Nanobody substitutions against the putative metallo-hydrolase YflN

The target is YflN, a putative metallo-hydrolase, and the sequence used may represent one domain of it.

Target sequence: MDIKTIILGGVSANCYLLKTEKGFILVDTGRANRRAKLEKELESAGCRPGNLNLIILTHGDFDHTGNCAYLRDKYNTKIVMHYDDFGMVETGDMFWNRKAGNRIIRRIVNVFFKITKFKPDFPVNEGYDLKEYGLDAKIVSLPGHSKGSIGILTADGELFCGDLFMNNSKPSISSIIDNQEEADASVQKIMRLNIRIVYPGHGQPFPISSIKI

The site is a helical stretch from Arg103 to Phe112, together with nearby loops that include Phe62, Arg98, Phe113, Lys114 and Ile176. The binder is a nanobody, numbered sequentially along its chain rather than by an antibody scheme.

Starting nanobody: QVQLVESGGSLVQPGGSLRLSCAASGRTDSISVTGWFRQAPGKEREFVAAIRLSNGNINYADSAKGRFTLSRDNTKNTVYLQMNSLKPDDTAVYYCAALVLDIIYGYPRAELYWGQGTQVTVSS

Predicted complex (target, then binder):
């Protein structure tokens, strides 16, 4: 399995293009304003309509989902994510399932940071097996940043963790949390697993040993 | 900390014009969206117009379209609302709002700051 780390720049989330014996899997899609760069990275790796078998969304925020609807149509592929974040992308409301205490903030954010809405093709939950897509990996539920946050854990100890961890200036636990108790539990869960390297939503991949807990 | 100071509210006749100003100070480089809301007596505060500072994209409420124009002066950290063809229904306290949105980490953590408001009265 080959991993292509796609860093789109600005405030756009990372994308990870996974090459398997059966084709490609894409983890997250960045912001809509980075679409051209994302497409160039896909094409340069040989990913094209017909061989992108799955898009996995780590969670429902606009900077991870911004090109998902476009890519599904163009590449004739499927979108999966955790059911608890479906409402975020179906309604285009980043606060759909969050403790959003201020409807004015919600209105401003949703007006200015829109995505093209979509319905995911099917949900994935803890333990969902990716072998049918040629990847020896499973879905891990990692709530806290959002209710439907997930990771992908490979047999080789690679973790694609969305925004549970970040590497903006140094590897760290994300400071942006919807539910702190859930986030703490997810961190503890990850620290008990055999993780070798973390592929975060933001910043360069890093060894799990460089996280300071 | 962001502080917002509105000015320019006045008594005007129907059909008149008025220009509101909102000067921002403090951590102004952290502001993602600046705009205007208004609140008439006995009513909820309602959206009027706002601008996304990174790209200049402006959004207007339906009641403001065609009559109000939002603009900015980045050298003064000031946003303006030019209000034309004013109607009695535009009578309200107009509040400047600034949204600080941290999207560097891919999560919309938002803080909303308000000015103290400026009174606009449209009356014959």

Every structure here, and every gain, loss or tie, is estimated by computation rather than measured. Each design is made from the current lead and compared with it, beginning with the starting nanobody.

The first design is I104L/Y107H, in CDR3. The nanobody's Ile104 only grazes target Asn168, and its Tyr107 lightly touches target Asp61 and Arg98. The pair is predicted to be neutral, and the lead stays. Leu104 brushes target Ile176 and His107 packs against it, apparently trading marginal contacts for others of similar worth.

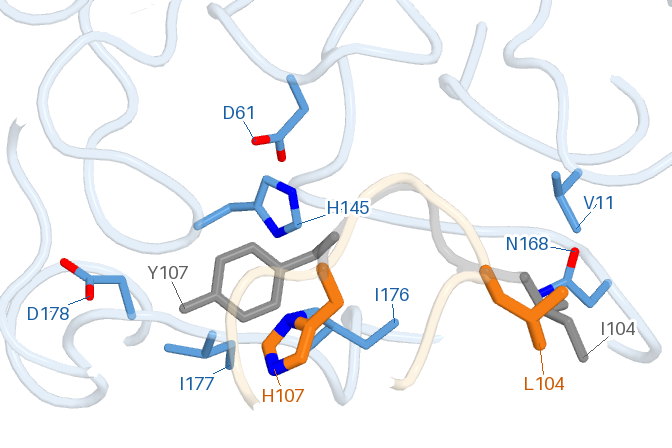
I104L/Y107H near target Asp61, Asn168 and Ile176, with old side chains gray, new ones orange and target residues blue. Here and below, any dashes link polar atoms that lie close in one sampled model; a bond that most other predictions lack is treated as absent in the text.

G106P/Y107P replaces a CDR3 glycine that has no stable contact, along with the same lightly engaged tyrosine. Predicted affinity is essentially unchanged, so neither is kept. Pro106 rests on target Met166, and Pro107 on target His145 and Ile176. Proline restricts the backbone, which may offset what the added packing offers.

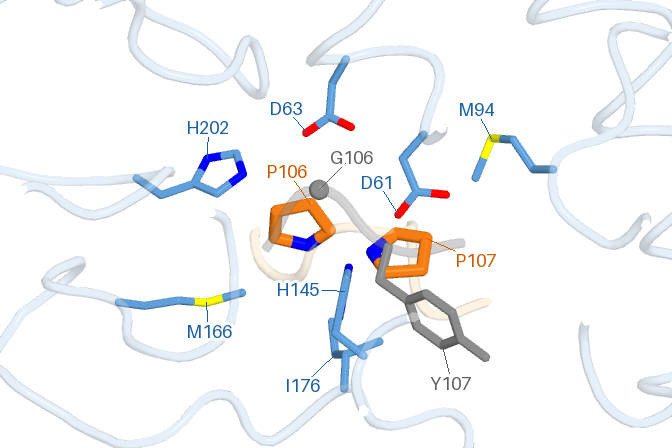
G106P/Y107P with target His145, Met166 and Ile176.

A50M/P108V changes CDR2 Ala50, which sits against target Phe112, and CDR3 Pro108, which makes no lasting contact. This design comes out ahead in the prediction and becomes the current lead. Met50 reaches target Ile108 as well as Phe112, and Val108 packs on target Ile176, although the salt bridge from framework Glu44 to target Arg103 is lost. A longer, flexible nonpolar side chain plausibly fills the space beside the helix better than alanine, but either substitution could supply the gain.

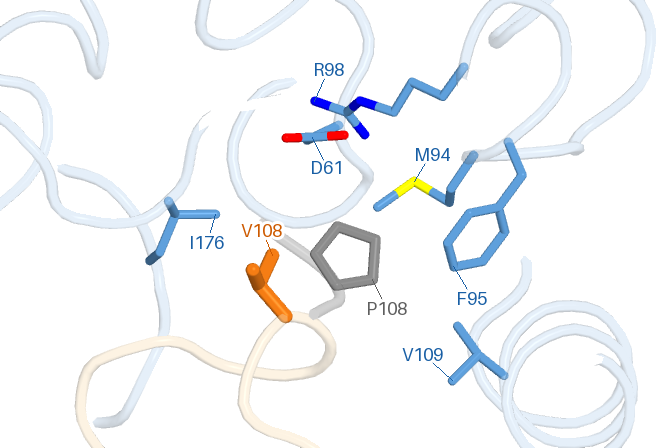
P108V with target Phe95, Arg98, Val109 and Ile176.

In S32G/I51L, the outgoing residues lie at the edge of the interface: CDR1 Ser32 skims target Phe113 and CDR2 Ile51 skims target Phe112. The design is predicted to bind worse and is set aside. It yields no reliable pose, so contacts cannot explain the loss. A more flexible CDR1 or altered packing within the nanobody are possibilities.

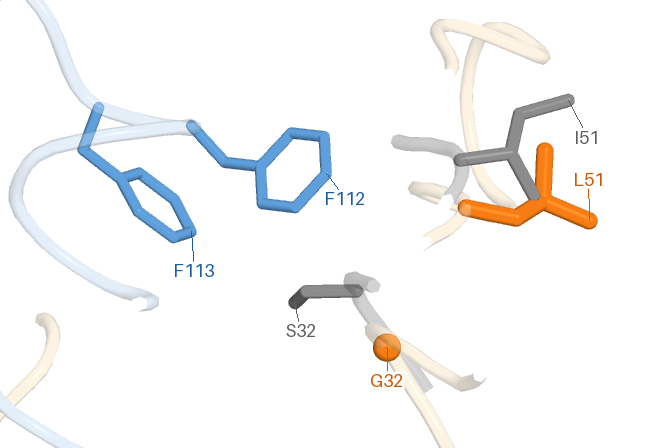
S32G/I51L beside target Phe112 and Phe113.

I51L/L99V/G106Q/Y107I combines the same change at Ile51 with three in CDR3. Leu99 packs on target Ile105 and Ile108, while Gly106 has no steady partner. In the current lead, Tyr107 hydrogen-bonds to target Asp61 and Arg98 and lies against Phe62, Met94, Phe95 and Val109. Predicted affinity falls sharply, and the lead is unchanged. Again the model cannot place the nanobody with confidence. Isoleucine cannot reproduce the tyrosine's side-chain hydrogen bonds, a likely cost now that this residue is engaged, though the other substitutions may contribute.

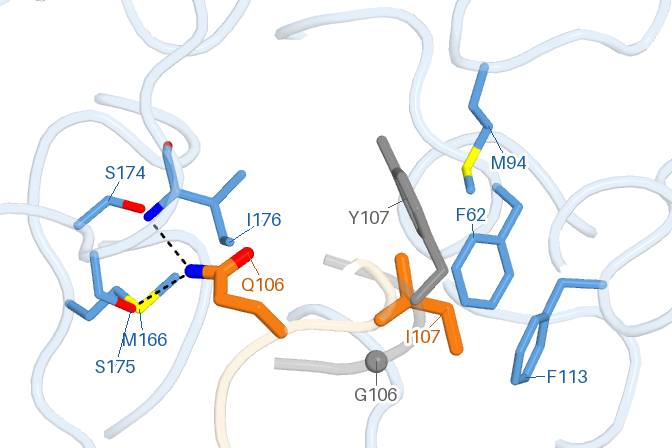
G106Q and Y107I with target Phe62, Met94, Met166 and Ile176.

R52L/N59E/Y105F/G106D spans CDR2 and CDR3. Arg52 packs on target Phe112 and Phe113 and hydrogen-bonds to the Phe112 backbone, but lies near the like charge of target Arg31. Asn59 touches target Val111 and Phe112, Tyr105 touches target Met166 and Ile176, and Gly106 is free. The modelled interface improves, and all four are carried forward.

The pose shifts. Leu52 keeps the aromatic contacts without a positive charge, and Glu59 keeps its packing while adding a salt bridge to target Lys114. Phe105 settles among target Arg31, Phe62, Asp63, Met94, Val109 and Phe113, and Asp106 meets target Ile176. The bridge from nanobody Glu44 to target Arg103 also returns. Better charge matching on this basic surface is a reasonable explanation, but no substitution can be credited separately.

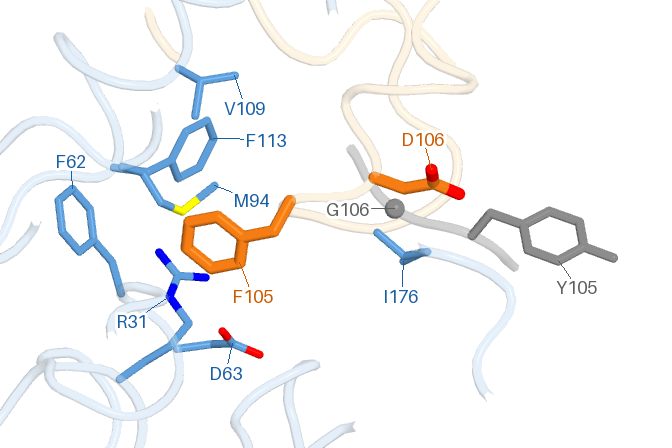
Y105F and G106D with target Arg31, Phe62, Phe113 and Ile176, the old binder overlaid on the new pose.

F105Y restores the hydroxyl to the ring lodged by target Phe62, Val109 and Phe113. It is predicted to make little difference, and Phe105 stays. Tyr105 leaves that cluster and only brushes target Ile176. The contacts do not explain the tie, which cautions against attributing the previous gain to phenylalanine.

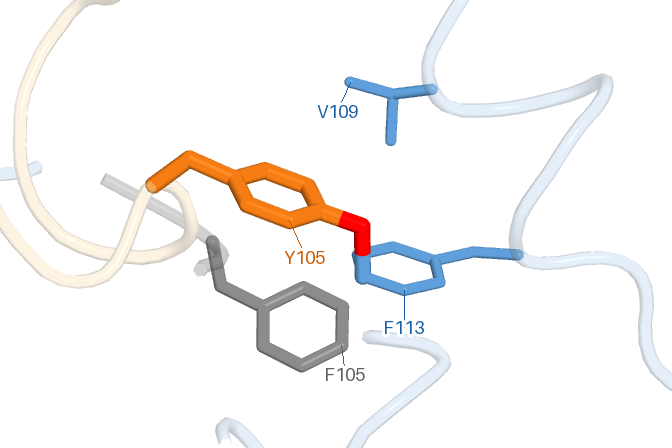
F105Y with target Val109 and Phe113, the old binder overlaid on the new pose.

V33I alters a CDR1 residue that packs on target Ile108 and Phe112. Predicted affinity rises, making this the current lead. Ile33 has the same partners, while the nanobody's Ile104 loses contact with target Phe113. The extra methylene group probably fills the hydrophobic space against the helix more completely.

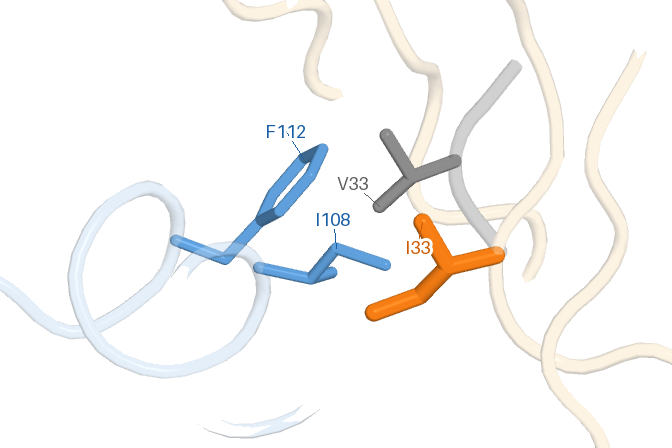
V33I against target Ile108 and Phe112.

I51F/L99I revisits Ile51, at the fringe of target Phe112, and Leu99, on target Ile105 and Ile108. The design finishes about level in the prediction and is not adopted. Phe51 remains peripheral, and Ile99 keeps target Ile108 but gives up Ile105. Both positions seem to tolerate these hydrophobic exchanges, at least together.

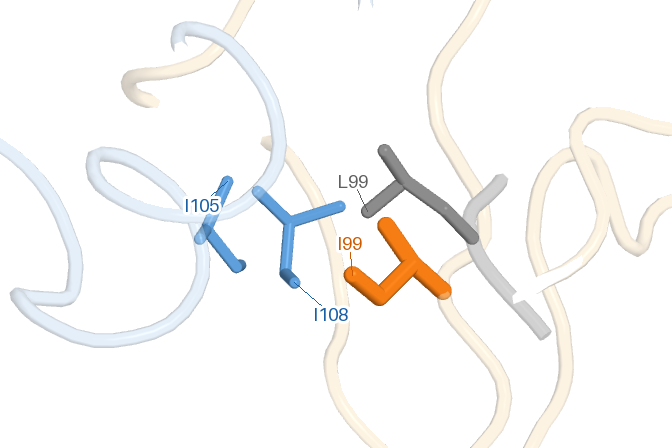
L99I against target Ile105 and Ile108.

I33V/E59N reverts Ile33, on target Ile108 and Phe112, and Glu59, which packs on target Val111 and Phe112 and pairs with Lys114. It comes out behind in the prediction, so the lead holds. The packing partners remain, but the salt bridge disappears. Since valine at 33 has already fared worse than isoleucine, this result does not establish the value of the bridge itself.

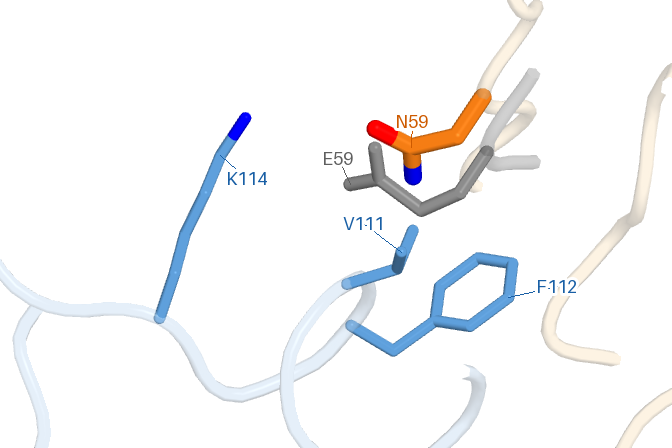
E59N with target Val111, Phe112 and Lys114.

L52K/F105S replaces Leu52, which rests on target Phe112, and Phe105, here against target Val11, Arg31, Asp63 and Phe113. The combination is predicted to be deleterious and is dropped. Lys52 packs on target Phe112 and Phe113 but brings positive charge back near Arg31, while Ser105 merely grazes target Asn168 and Ile176. Repulsion may be responsible, or the loss of the ring, although tyrosine gave up similar contacts without a penalty.

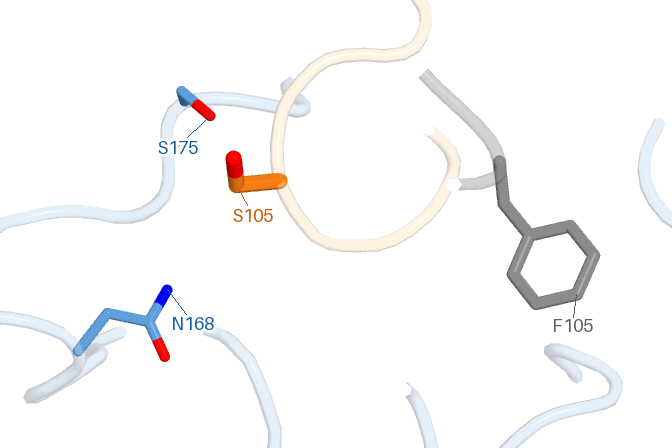
F105S with target Asn168 and Ser175, the old binder overlaid on the new pose.

M50N/L99P changes two residues facing the helix: Met50 on target Ile108 and Phe112, and Leu99 on target Ile105 and Ile108. The design is predicted to bind far worse and goes no further. No trustworthy pose emerges. Asparagine is probably a poor match for the nonpolar patch, and proline may distort the base of CDR3, but their effects cannot be separated.

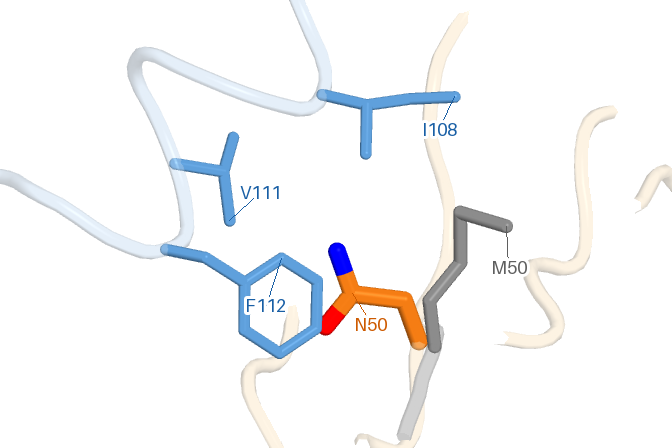
M50N with target Ile108, Val111 and Phe112, the variant overlaid on the earlier design's pose.

T34I/N57R/D106G/V108P touches all three CDRs. Thr34 has no regular partner, Asn57 grazes target Phe112, Asp106 packs on target Ile176, and Val108 skims target Ala100 and Ile177. The modelled interface deteriorates, leaving the lead in place. Ile34, Gly106 and Pro108 make no stable contacts. Arg57 packs on target Phe112 and hydrogen-bonds to its backbone, but sits near Arg31. Nanobody Glu59 loses its bridge to target Lys114, and nanobody Tyr107 its hydrogen bond to target Arg98. Charge repulsion and a less well seated CDR3 may both contribute.

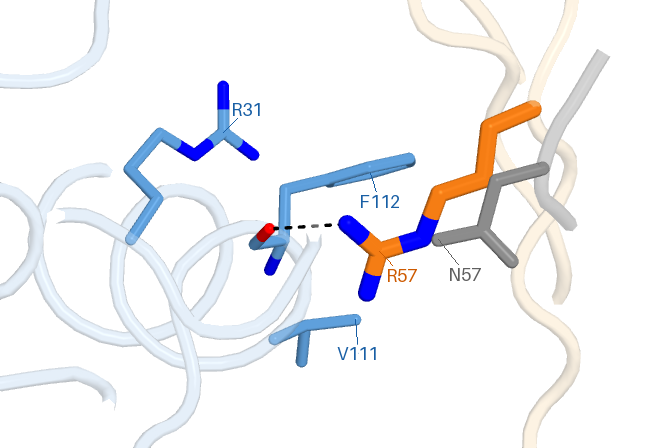
N57R with target Arg31, Val111 and Phe112.

I33A shortens the side chain that lies on target Ile108 and Phe112. Predicted affinity falls steeply, and Ile33 is retained. Ala33 no longer holds any contact with the target. The predicted order of isoleucine, then valine, then alanine suggests that nonpolar bulk is needed to span this gap.

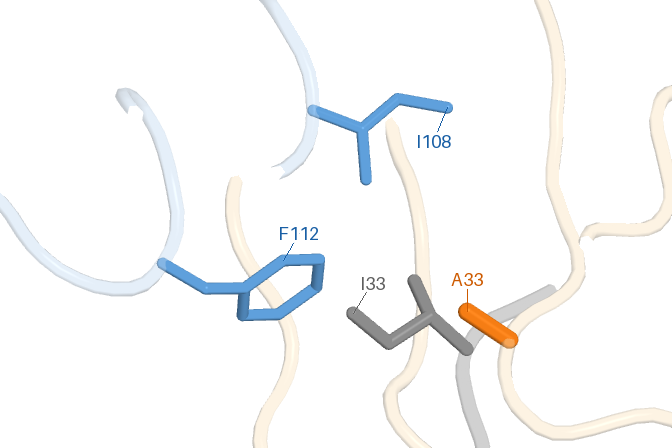
I33A opposite target Ile108 and Phe112.

L101A/A110G trims two CDR3 residues: Leu101, which by now has no steady contact, and Ala110, which packs on target Ile105. The pair is predicted to be beneficial and becomes the current lead. Ala101 remains unengaged and Gly110 only grazes target Ile105, so the local contacts do not account for the gain. Elsewhere, nanobody Ile103 gains target Ile176, nanobody Ile104 regains target Phe113, and Phe105 picks up target Val109, while Leu99 loses target Ile108. The smaller residues may let the loop settle differently.

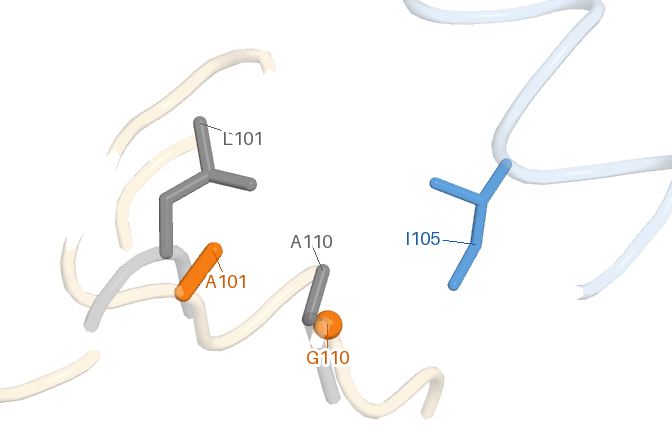
L101A/A110G with target Ile105.

That design is the best overall. It carries V33I/A50M/R52L/N59E/L101A/Y105F/G106D/P108V/A110G, has a confidently modelled interface, and is predicted to bind far better than the starting nanobody.

Final nanobody: QVQLVESGGSLVQPGGSLRLSCAASGRTDSISITGWFRQAPGKEREFVAMILLSNGNIEYADSAKGRFTLSRDNTKNTVYLQMNSLKPDDTAVYYCAALVADIIFDYVRGELYWGQGTQVTVSS

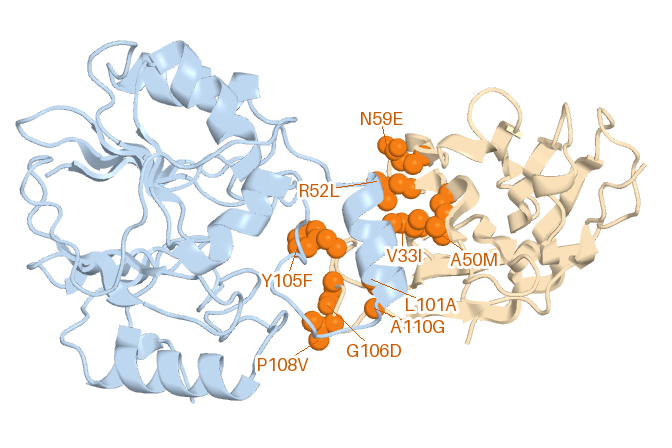
The final complex, with the target pale blue, the binder pale orange and side chains that differ from the start as orange spheres.

The predictions favor substantial nonpolar side chains against the target helix. Target Ile108 and Phe112 are covered by nanobody Ile33 and Met50, with Leu52 also on Phe112, and isoleucine at 33 is the best-supported single choice. Nanobody Phe37, Phe47, Leu99, Leu112 and Trp114 extend the cover to target Ile104, Ile105 and Val111. Acidic residues at nanobody positions 44 and 59 complement target Arg103 and Lys114, though neither bridge is tested alone.

In CDR3, the favored design has an aromatic residue at 105, where phenylalanine and tyrosine are comparable, and a tyrosine at 107 that hydrogen-bonds to target Arg98. Both join nanobody Ile103 and Asp106 around target Ile176, with small residues at nanobody positions 101 and 110. The predictions argue most clearly against shrinking position 33. More tentatively, since these changes came in combinations, they disfavor positive charge at 52 or 57 near target Arg31, a polar residue at 50, proline at 99, leucine at 51, and removing Tyr107 once it is engaged.